# Sequence changes in a minibinder against ribosomal protein bL21

The target is large ribosomal subunit protein bL21 from *Chloroflexus aggregans*.

Target sequence: MYAIIRDRGMQYRVEPGQVLTIDLLKAEPGSQIELGEVLLVGNGEQVKIGSPLVEGAVVRAEVLGEKKGEKIVVFRYRNKTRYRRRTGHRQRYTQIRISEIVA

Starting binder: DRKKALKEMKKFFKSASKRLQKLAKKAKKKAKKDKDKDKDDKKKVKELEEEVADFQFISTELYEDFMENGKSEEAIKKMVNKFADYFKSILKR

Backbone model:
């Protein structure tokens, strides 16, 4: 069983038990969240397509914590006008574990 | 033939995706020409672009599911018909 959800402009294919990295949420690790924009639910031979959302469907998940993305390292030189490698930036994300697809 | 039905599904998804992309481009171009009404037009264009992105993502994942999980020829044809209705609902904008 899987679902396709939309969260803040991004689409994800999710399954129960899956760990997913999404845009940062202000939520404590261990808390429960609901992802209510379910676009599709697939269950064996049966597929429910939303119009655009599947009515009554929700994906429940547990927040695992914050995750930082890949470090953007500014390399030396010359054909990159950026300067030293001391500059770093990492996008912040939230890791969640899908607990249940309710459809 | 299941293999033929999958090929037709892929062709439909690709064609519909291109048409929806074209529709979104036209809407964006029209909204730029009518700068006096840009707030409502920009919102409608953004919503259309989101629907197109949803369609493209869903069709890609669905094709993979049907290909990998041995869905029957009849299930494939039913899904193409459902997706044709979905595609038409977006076109009515």
């Amino acid at each position: 069983m899987y679902a396709i959800i939309r969260d803040r402009g991004m689409q994800y294919r999710v399954e129960p038990g899956q760990v997913l990295t999404i845009d940062l949420l202000k939520a404590e690790p261990g808390s429960q969240i609901e992802l209510g924009e379910v676009l599709l639910v697939g269950n064996g031979e049966q597929v429910k397509i939303g119009s655009p959302l599947v009515e009554g469907a929700v994906v429940r998940a547990e927040v695992l914590g914050e995750k930082k993305g890949e470090k953007i390292v500014v390399f030396r030189y010359r054909n990159k006008t950026r300067y030293r490698r001391r500059t770093g930036h990492r996008q912040r994300y939230t890791q969640i574990r899908i607990s249940e697809i309710v459809a | 033939d299941r293999k033929k039905a999958l090929k037709e599904m892929k062709k439909f998804f690709k064609s519909a995706s291109k048409r929806l992309q074209k529709l979104a481009k036209k809407a964006k171009k029209k909204a730029k020409k009518d700068k006096d009404k840009d707030k409502d037009d920009k919102k409608k264009v953004k919503e259309l672009e989101e629907e197109v992105a949803d369609f493209q993502f869903i069709s890609t994942e669905l094709y993979e599911d049907f290909m990998e999980n041995g869905k029957s020829e009849e299930a494939i044809k039913k899904m193409v018909n459902k997706f044709a209705d979905y595609f038409k609902s977006i076109l009515k904008r």

All structures here are models, and every effect on binding is computed from them rather than measured.

## Step 1: F57L, E61D and A75E

Together, binder changes F57L, E61D and A75E decrease predicted affinity sharply. In the starting design, F57 on helix 2 packs against target I4, Q11 and Y12, while E61 touches target I4 and forms a salt bridge with target R13. A75 on helix 3 only grazes target E45. The variant cannot be placed reliably, and no single change can be blamed. The starting design remains the running best.

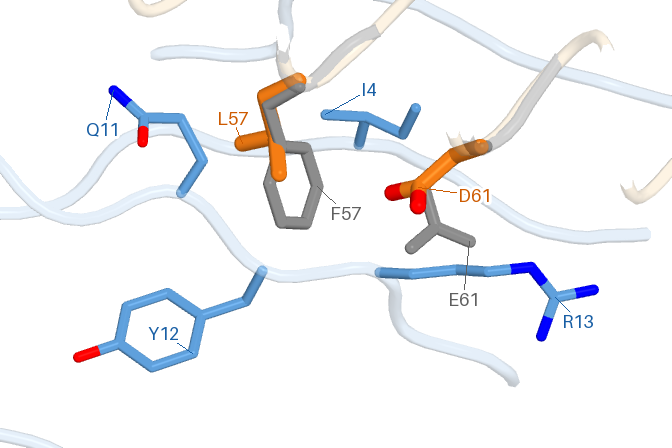
F57L and E61D laid onto the earlier pose near target I4, Q11, Y12 and R13, with old side chains gray, new ones orange and target residues blue. Here and below, any dashes link polar atoms that lie close in one sampled model; a bond that most other predictions lack is treated as absent in the text.

## Step 2: E50Q

Computed binding goes up with E50Q, on helix 2. The glutamate hardly reaches target R6, whereas the glutamine packs against it and hydrogen-bonds to the backbone of target G9, plausibly using the amide donor that glutamate lacks. Binder K82 also gains a hydrogen bond to the backbone of target V47. This becomes the running best.

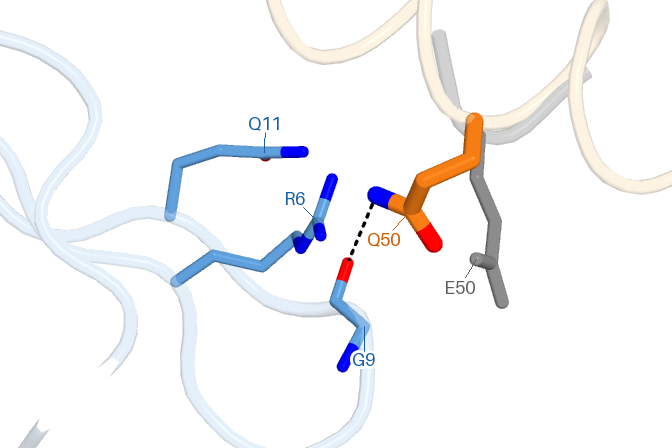
E50Q with target R6, G9 and Q11.

## Step 3: Q50N

Q50N decreases predicted affinity. Asparagine keeps the amide but is one methylene shorter, apparently too short: the bond to target G9 disappears and contact with target R6 becomes marginal. Q50 stays.

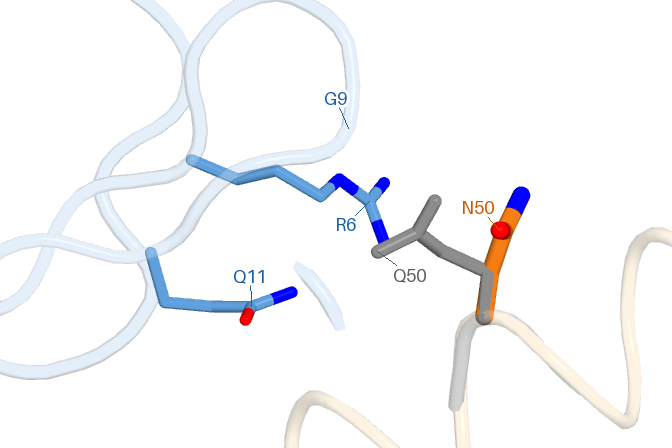
Q50N with target R6, G9 and Q11.

## Step 4: M79R

With M79R on helix 3, computed binding goes down. Both side chains pack against target V47, and arginine adds a hydrogen bond to the backbone of target E45. The contacts alone do not explain the loss, though a charge beside a hydrophobic patch may be costly. M79 is kept.

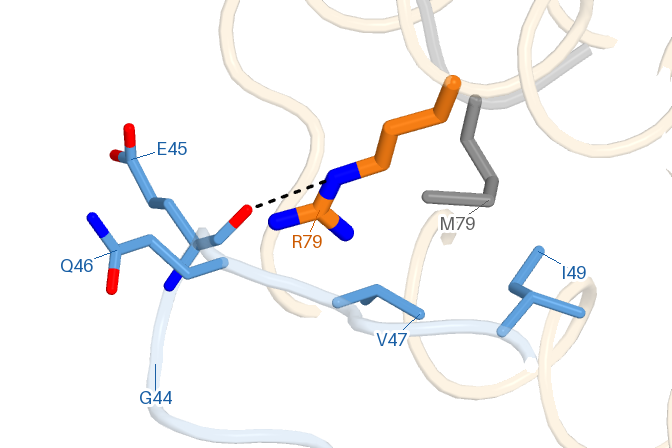
M79R with target G44, E45, Q46, V47 and I49.

## Step 5: D54S, E61D and L62M

Predicted affinity increases when D54S, E61D and L62M are combined on helix 2. S54 has only a hydrogen bond to target R6, replacing aspartate's salt bridge to R6, hydrogen bond to target Q11 and packing on target L39. D61 preserves glutamate's contacts with target I4 and R13, including the salt bridge. M62 retains target V47 but gives up target L40.

Binder Q50 also loses its bond to target G9, and binder D65 leaves target Y2. These mostly lost contacts do not account for the gain. All three changes enter the running best.

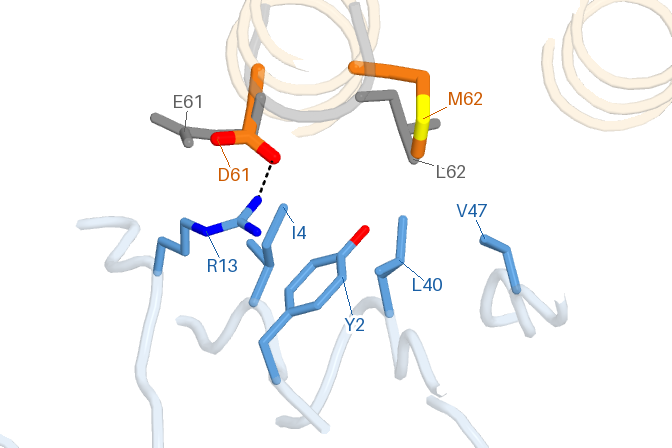
E61D and L62M with target Y2, I4, R13, L40 and V47.

## Step 6: K71F

K71F, in a binder loop, sends computed binding down steeply. Here the lysine forms a salt bridge with target E45, and phenylalanine merely rests against target G44 and E45. Losing the charge pair is a likely cause. K71 stays.

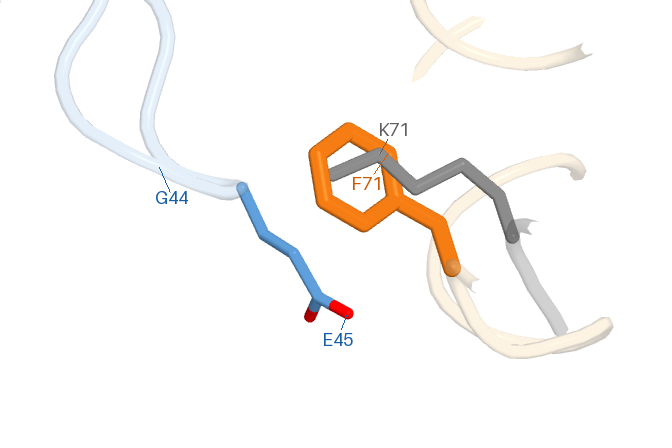
K71F with target G44 and E45.

## Step 7: I58Y

A large decrease in predicted affinity follows I58Y. The isoleucine on helix 2 packs against target I4 and L39, and the variant yields no dependable pose. Tyrosine may be too bulky or polar for this aliphatic patch, and it is dropped.

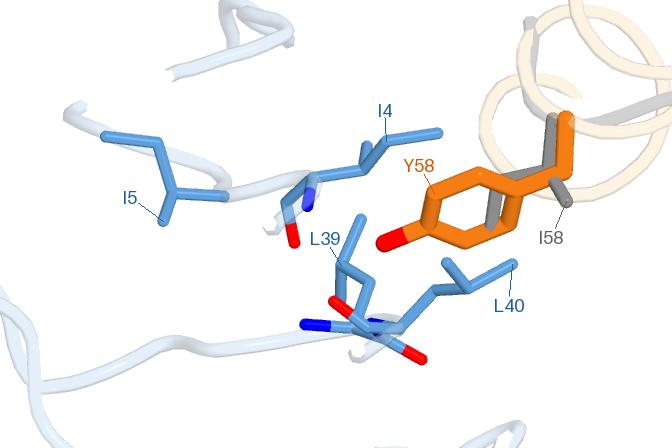
I58Y laid onto the earlier pose near target I4, I5, L39 and L40.

## Step 8: F57A

Computed binding goes far down with F57A. Alanine removes the ring that lies against target I4, Q11 and Y12, and the binder's placement becomes uncertain. As in step 1, losing F57 accompanies a large drop, suggesting that the ring anchors helix 2. F57 is retained.

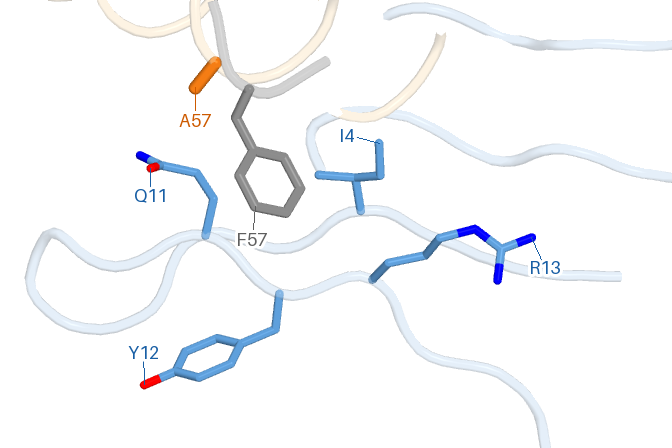
F57A with target I4, Q11, Y12 and R13.

## Step 9: E51H

E51H decreases predicted affinity greatly. In the running best, E51 on helix 2 forms a salt bridge with target R6 and packs against target P52. Histidine cannot supply the negative charge, which may be part of why no convincing pose emerges. The change is discarded.

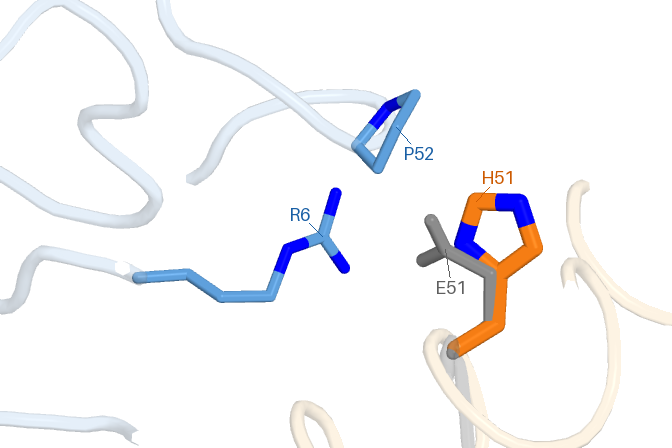
E51H with target R6 and P52.

## Step 10: E51N

Computed binding goes down with E51N, though less than with histidine. The salt bridge to target R6 becomes a hydrogen bond, and the packing on target P52 is lost. Binder Y86 gains contact with target G50 and P52, and binder S89 with target S51, without making up the difference. Both replacements suggest that the charge matters in this design, and E51 stays.

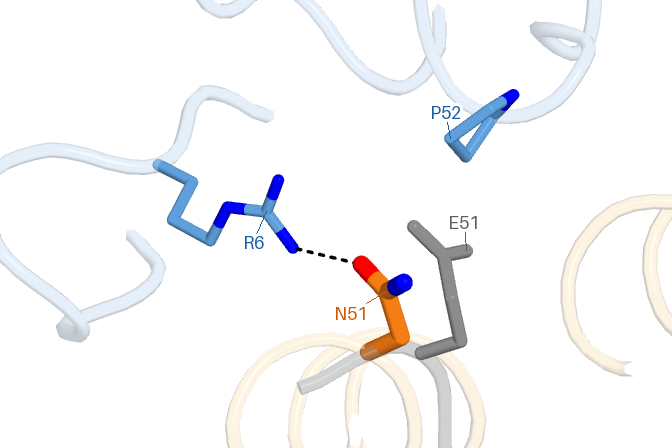
E51N with target R6 and P52.

## Step 11: A24L, M62L and F83L

The combination of A24L, M62L and F83L decreases predicted affinity markedly. Position 24, on helix 1, has no consistent target contact either way. Position 62 shifts from target V47 to L40, and on helix 3, L83 only brushes target I49, against which F83 packs.

Binder Q50 gains packing on target G9, and binder Y86 on target G50 and P52. Weaker coverage of target V47 and I49 may outweigh these additions, but the three changes cannot be separated here. None is kept.

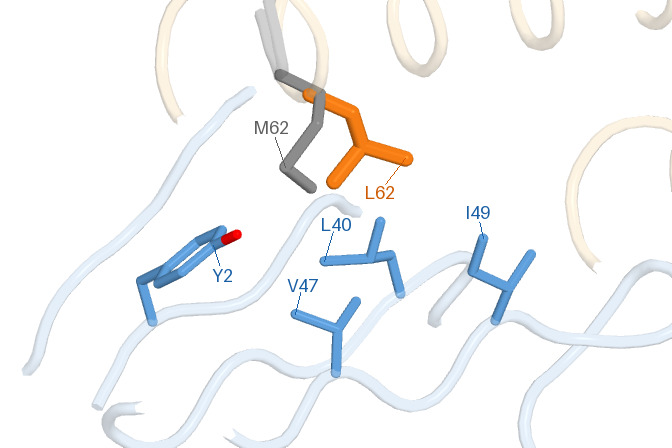
M62L with target Y2, L40, V47 and I49.

## Step 12: S54D

Restoring aspartate with S54D increases predicted affinity. Serine's lone hydrogen bond to target R6 gives way to a salt bridge, a hydrogen bond to target Q11 and packing on target L39. Binder Q50 also recovers its bond to target G9. The gain in step 5 therefore probably comes despite the serine. This is the new running best.

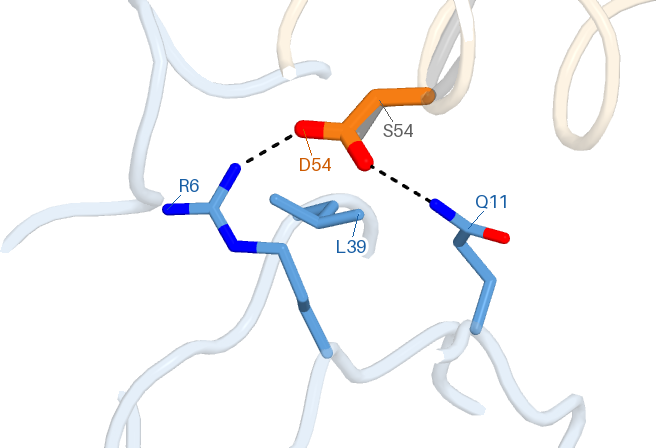
S54D with target R6, Q11 and L39.

## Step 13: D61V

For D61V, computed binding goes down. Valine still packs against target I4 and R13 but cannot form the salt bridge, the likely cost. Binder M62 gains target L40 and binder D65 regains target Y2, while binder K82 loses target I49. D61 remains.

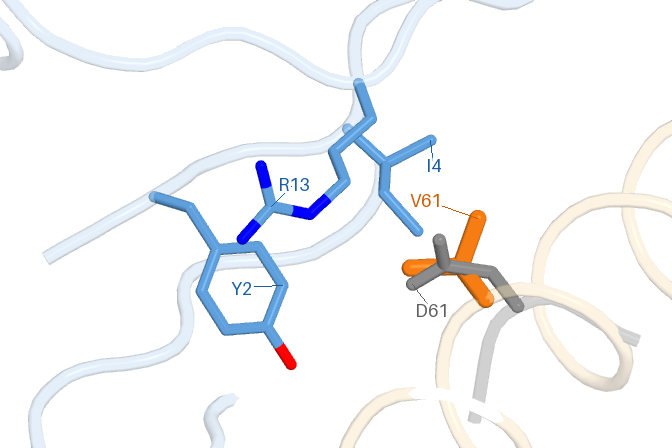
D61V with target Y2, I4 and R13.

## Step 14: M62L

On its own, M62L decreases predicted affinity. Methionine packs against target V47, whereas leucine only skims target Y2 and L40, and binder K82 loses its packing on target I49. The longer, unbranched side chain seems to reach V47 better in this design, so M62 stays.

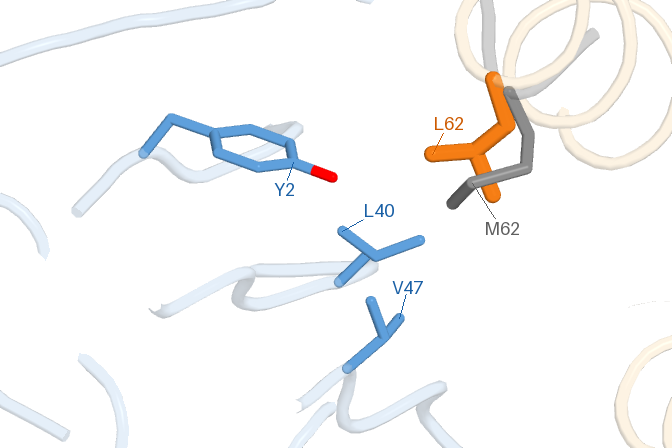
M62L with target Y2, L40 and V47.

## Step 15: K71F

Repeated on the current running best, K71F leaves computed binding about level. Phenylalanine again lies against target G44 and E45, and binder A75 gains contact with target E45. Unlike in step 6, the lysine has only faint contact with these residues and no salt bridge to lose, which may explain the different result. The change is not adopted.

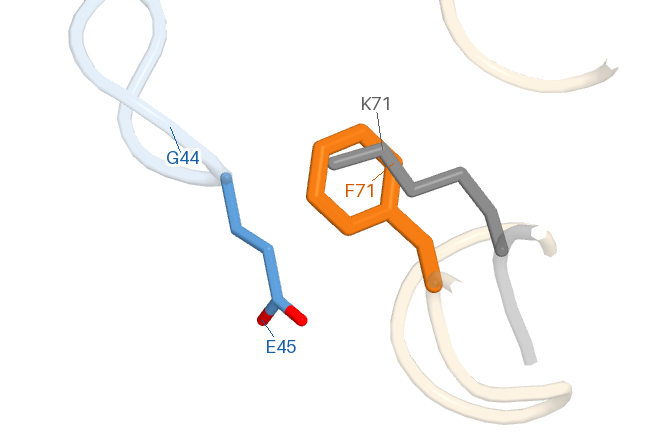
K71F with target G44 and E45.

## Step 16: D61Q

Predicted affinity decreases with D61Q. Like valine, glutamine keeps the packing on target I4 and R13 but loses the salt bridge. Two dissimilar neutral residues thus point to a preference for negative charge, and D61 is kept.

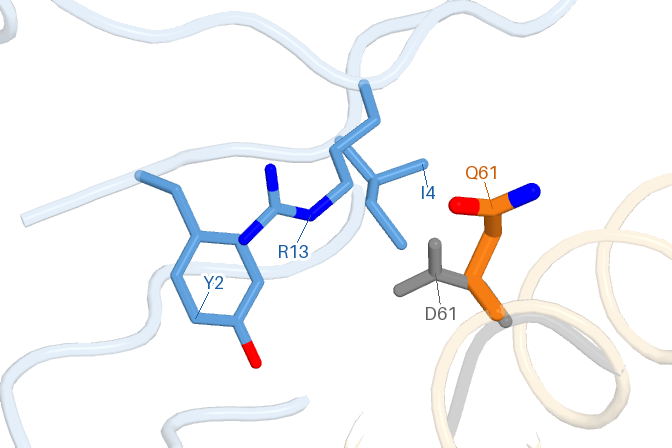
D61Q with target Y2, I4 and R13.

## Step 17: I58L

I58L leaves predicted affinity essentially unchanged. Leucine maintains contact with target I4 and L39 and adds target L40, while binder K82 loses target I49. An aliphatic residue of the same size appears to be tolerated, unlike tyrosine. The running best keeps I58.

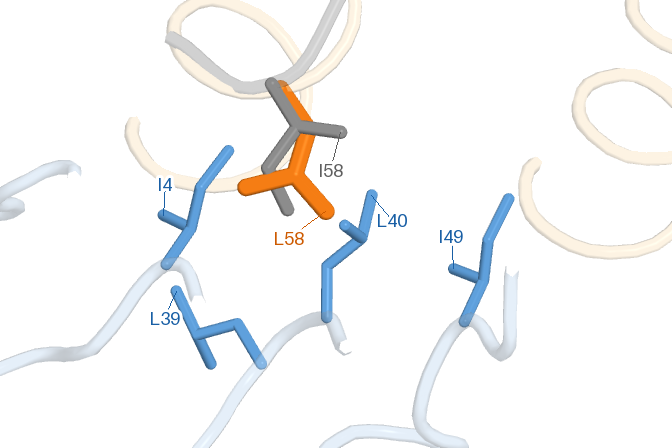
I58L with target I4, L39, L40 and I49.

## The overall best and what the predictions favor

The best design comes from step 12 and differs from the start by E50Q, E61D and L62M. Its predicted affinity is far higher, and its interface is modelled with confidence.

Final binder: DRKKALKEMKKFFKSASKRLQKLAKKAKKKAKKDKDKDKDDKKKVKELEQEVADFQFISTDMYEDFMENGKSEEAIKKMVNKFADYFKSILKR

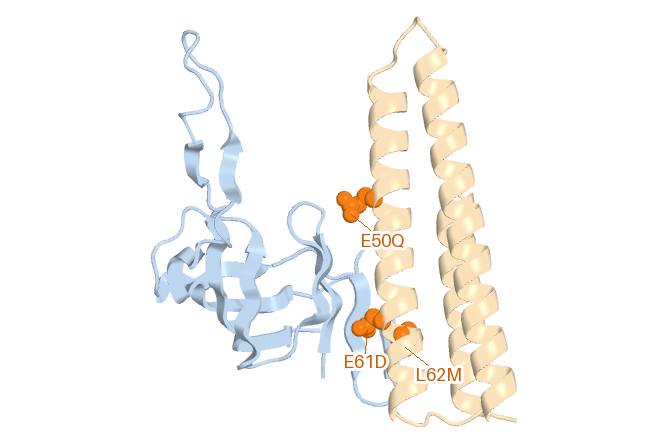
The final complex, with the target pale blue, the binder pale orange and side chains that differ from the start as orange spheres.

On binder helix 2, the predictions favor a hydrophobic center flanked by acids. Aromatic F57 covers target I4, Q11 and Y12, and isoleucine or leucine at 58 fits target I4 and L39. D54 pairs with target R6 and D61 with target R13, while Q50 has the length and amide to reach the backbone of target G9. E51 is also preferred to the alternatives tried, although it is not among the final model's main contacts.

Target V47 and I49 form a second hydrophobic patch. Binder M62 and M79 cover V47, binder F83 and Y86 cover I49, and binder K82 packs on I49 while hydrogen-bonding to the backbone of V47. Evidence for these last three comes from modelled contacts, as none is changed alone.

The predictions argue against shrinking binder F57, shortening Q50, neutralizing the acids at 51, 54 or 61, and placing tyrosine at 58, leucine at 62 or arginine at 79. They also favor keeping K71 whenever it forms a salt bridge with target E45.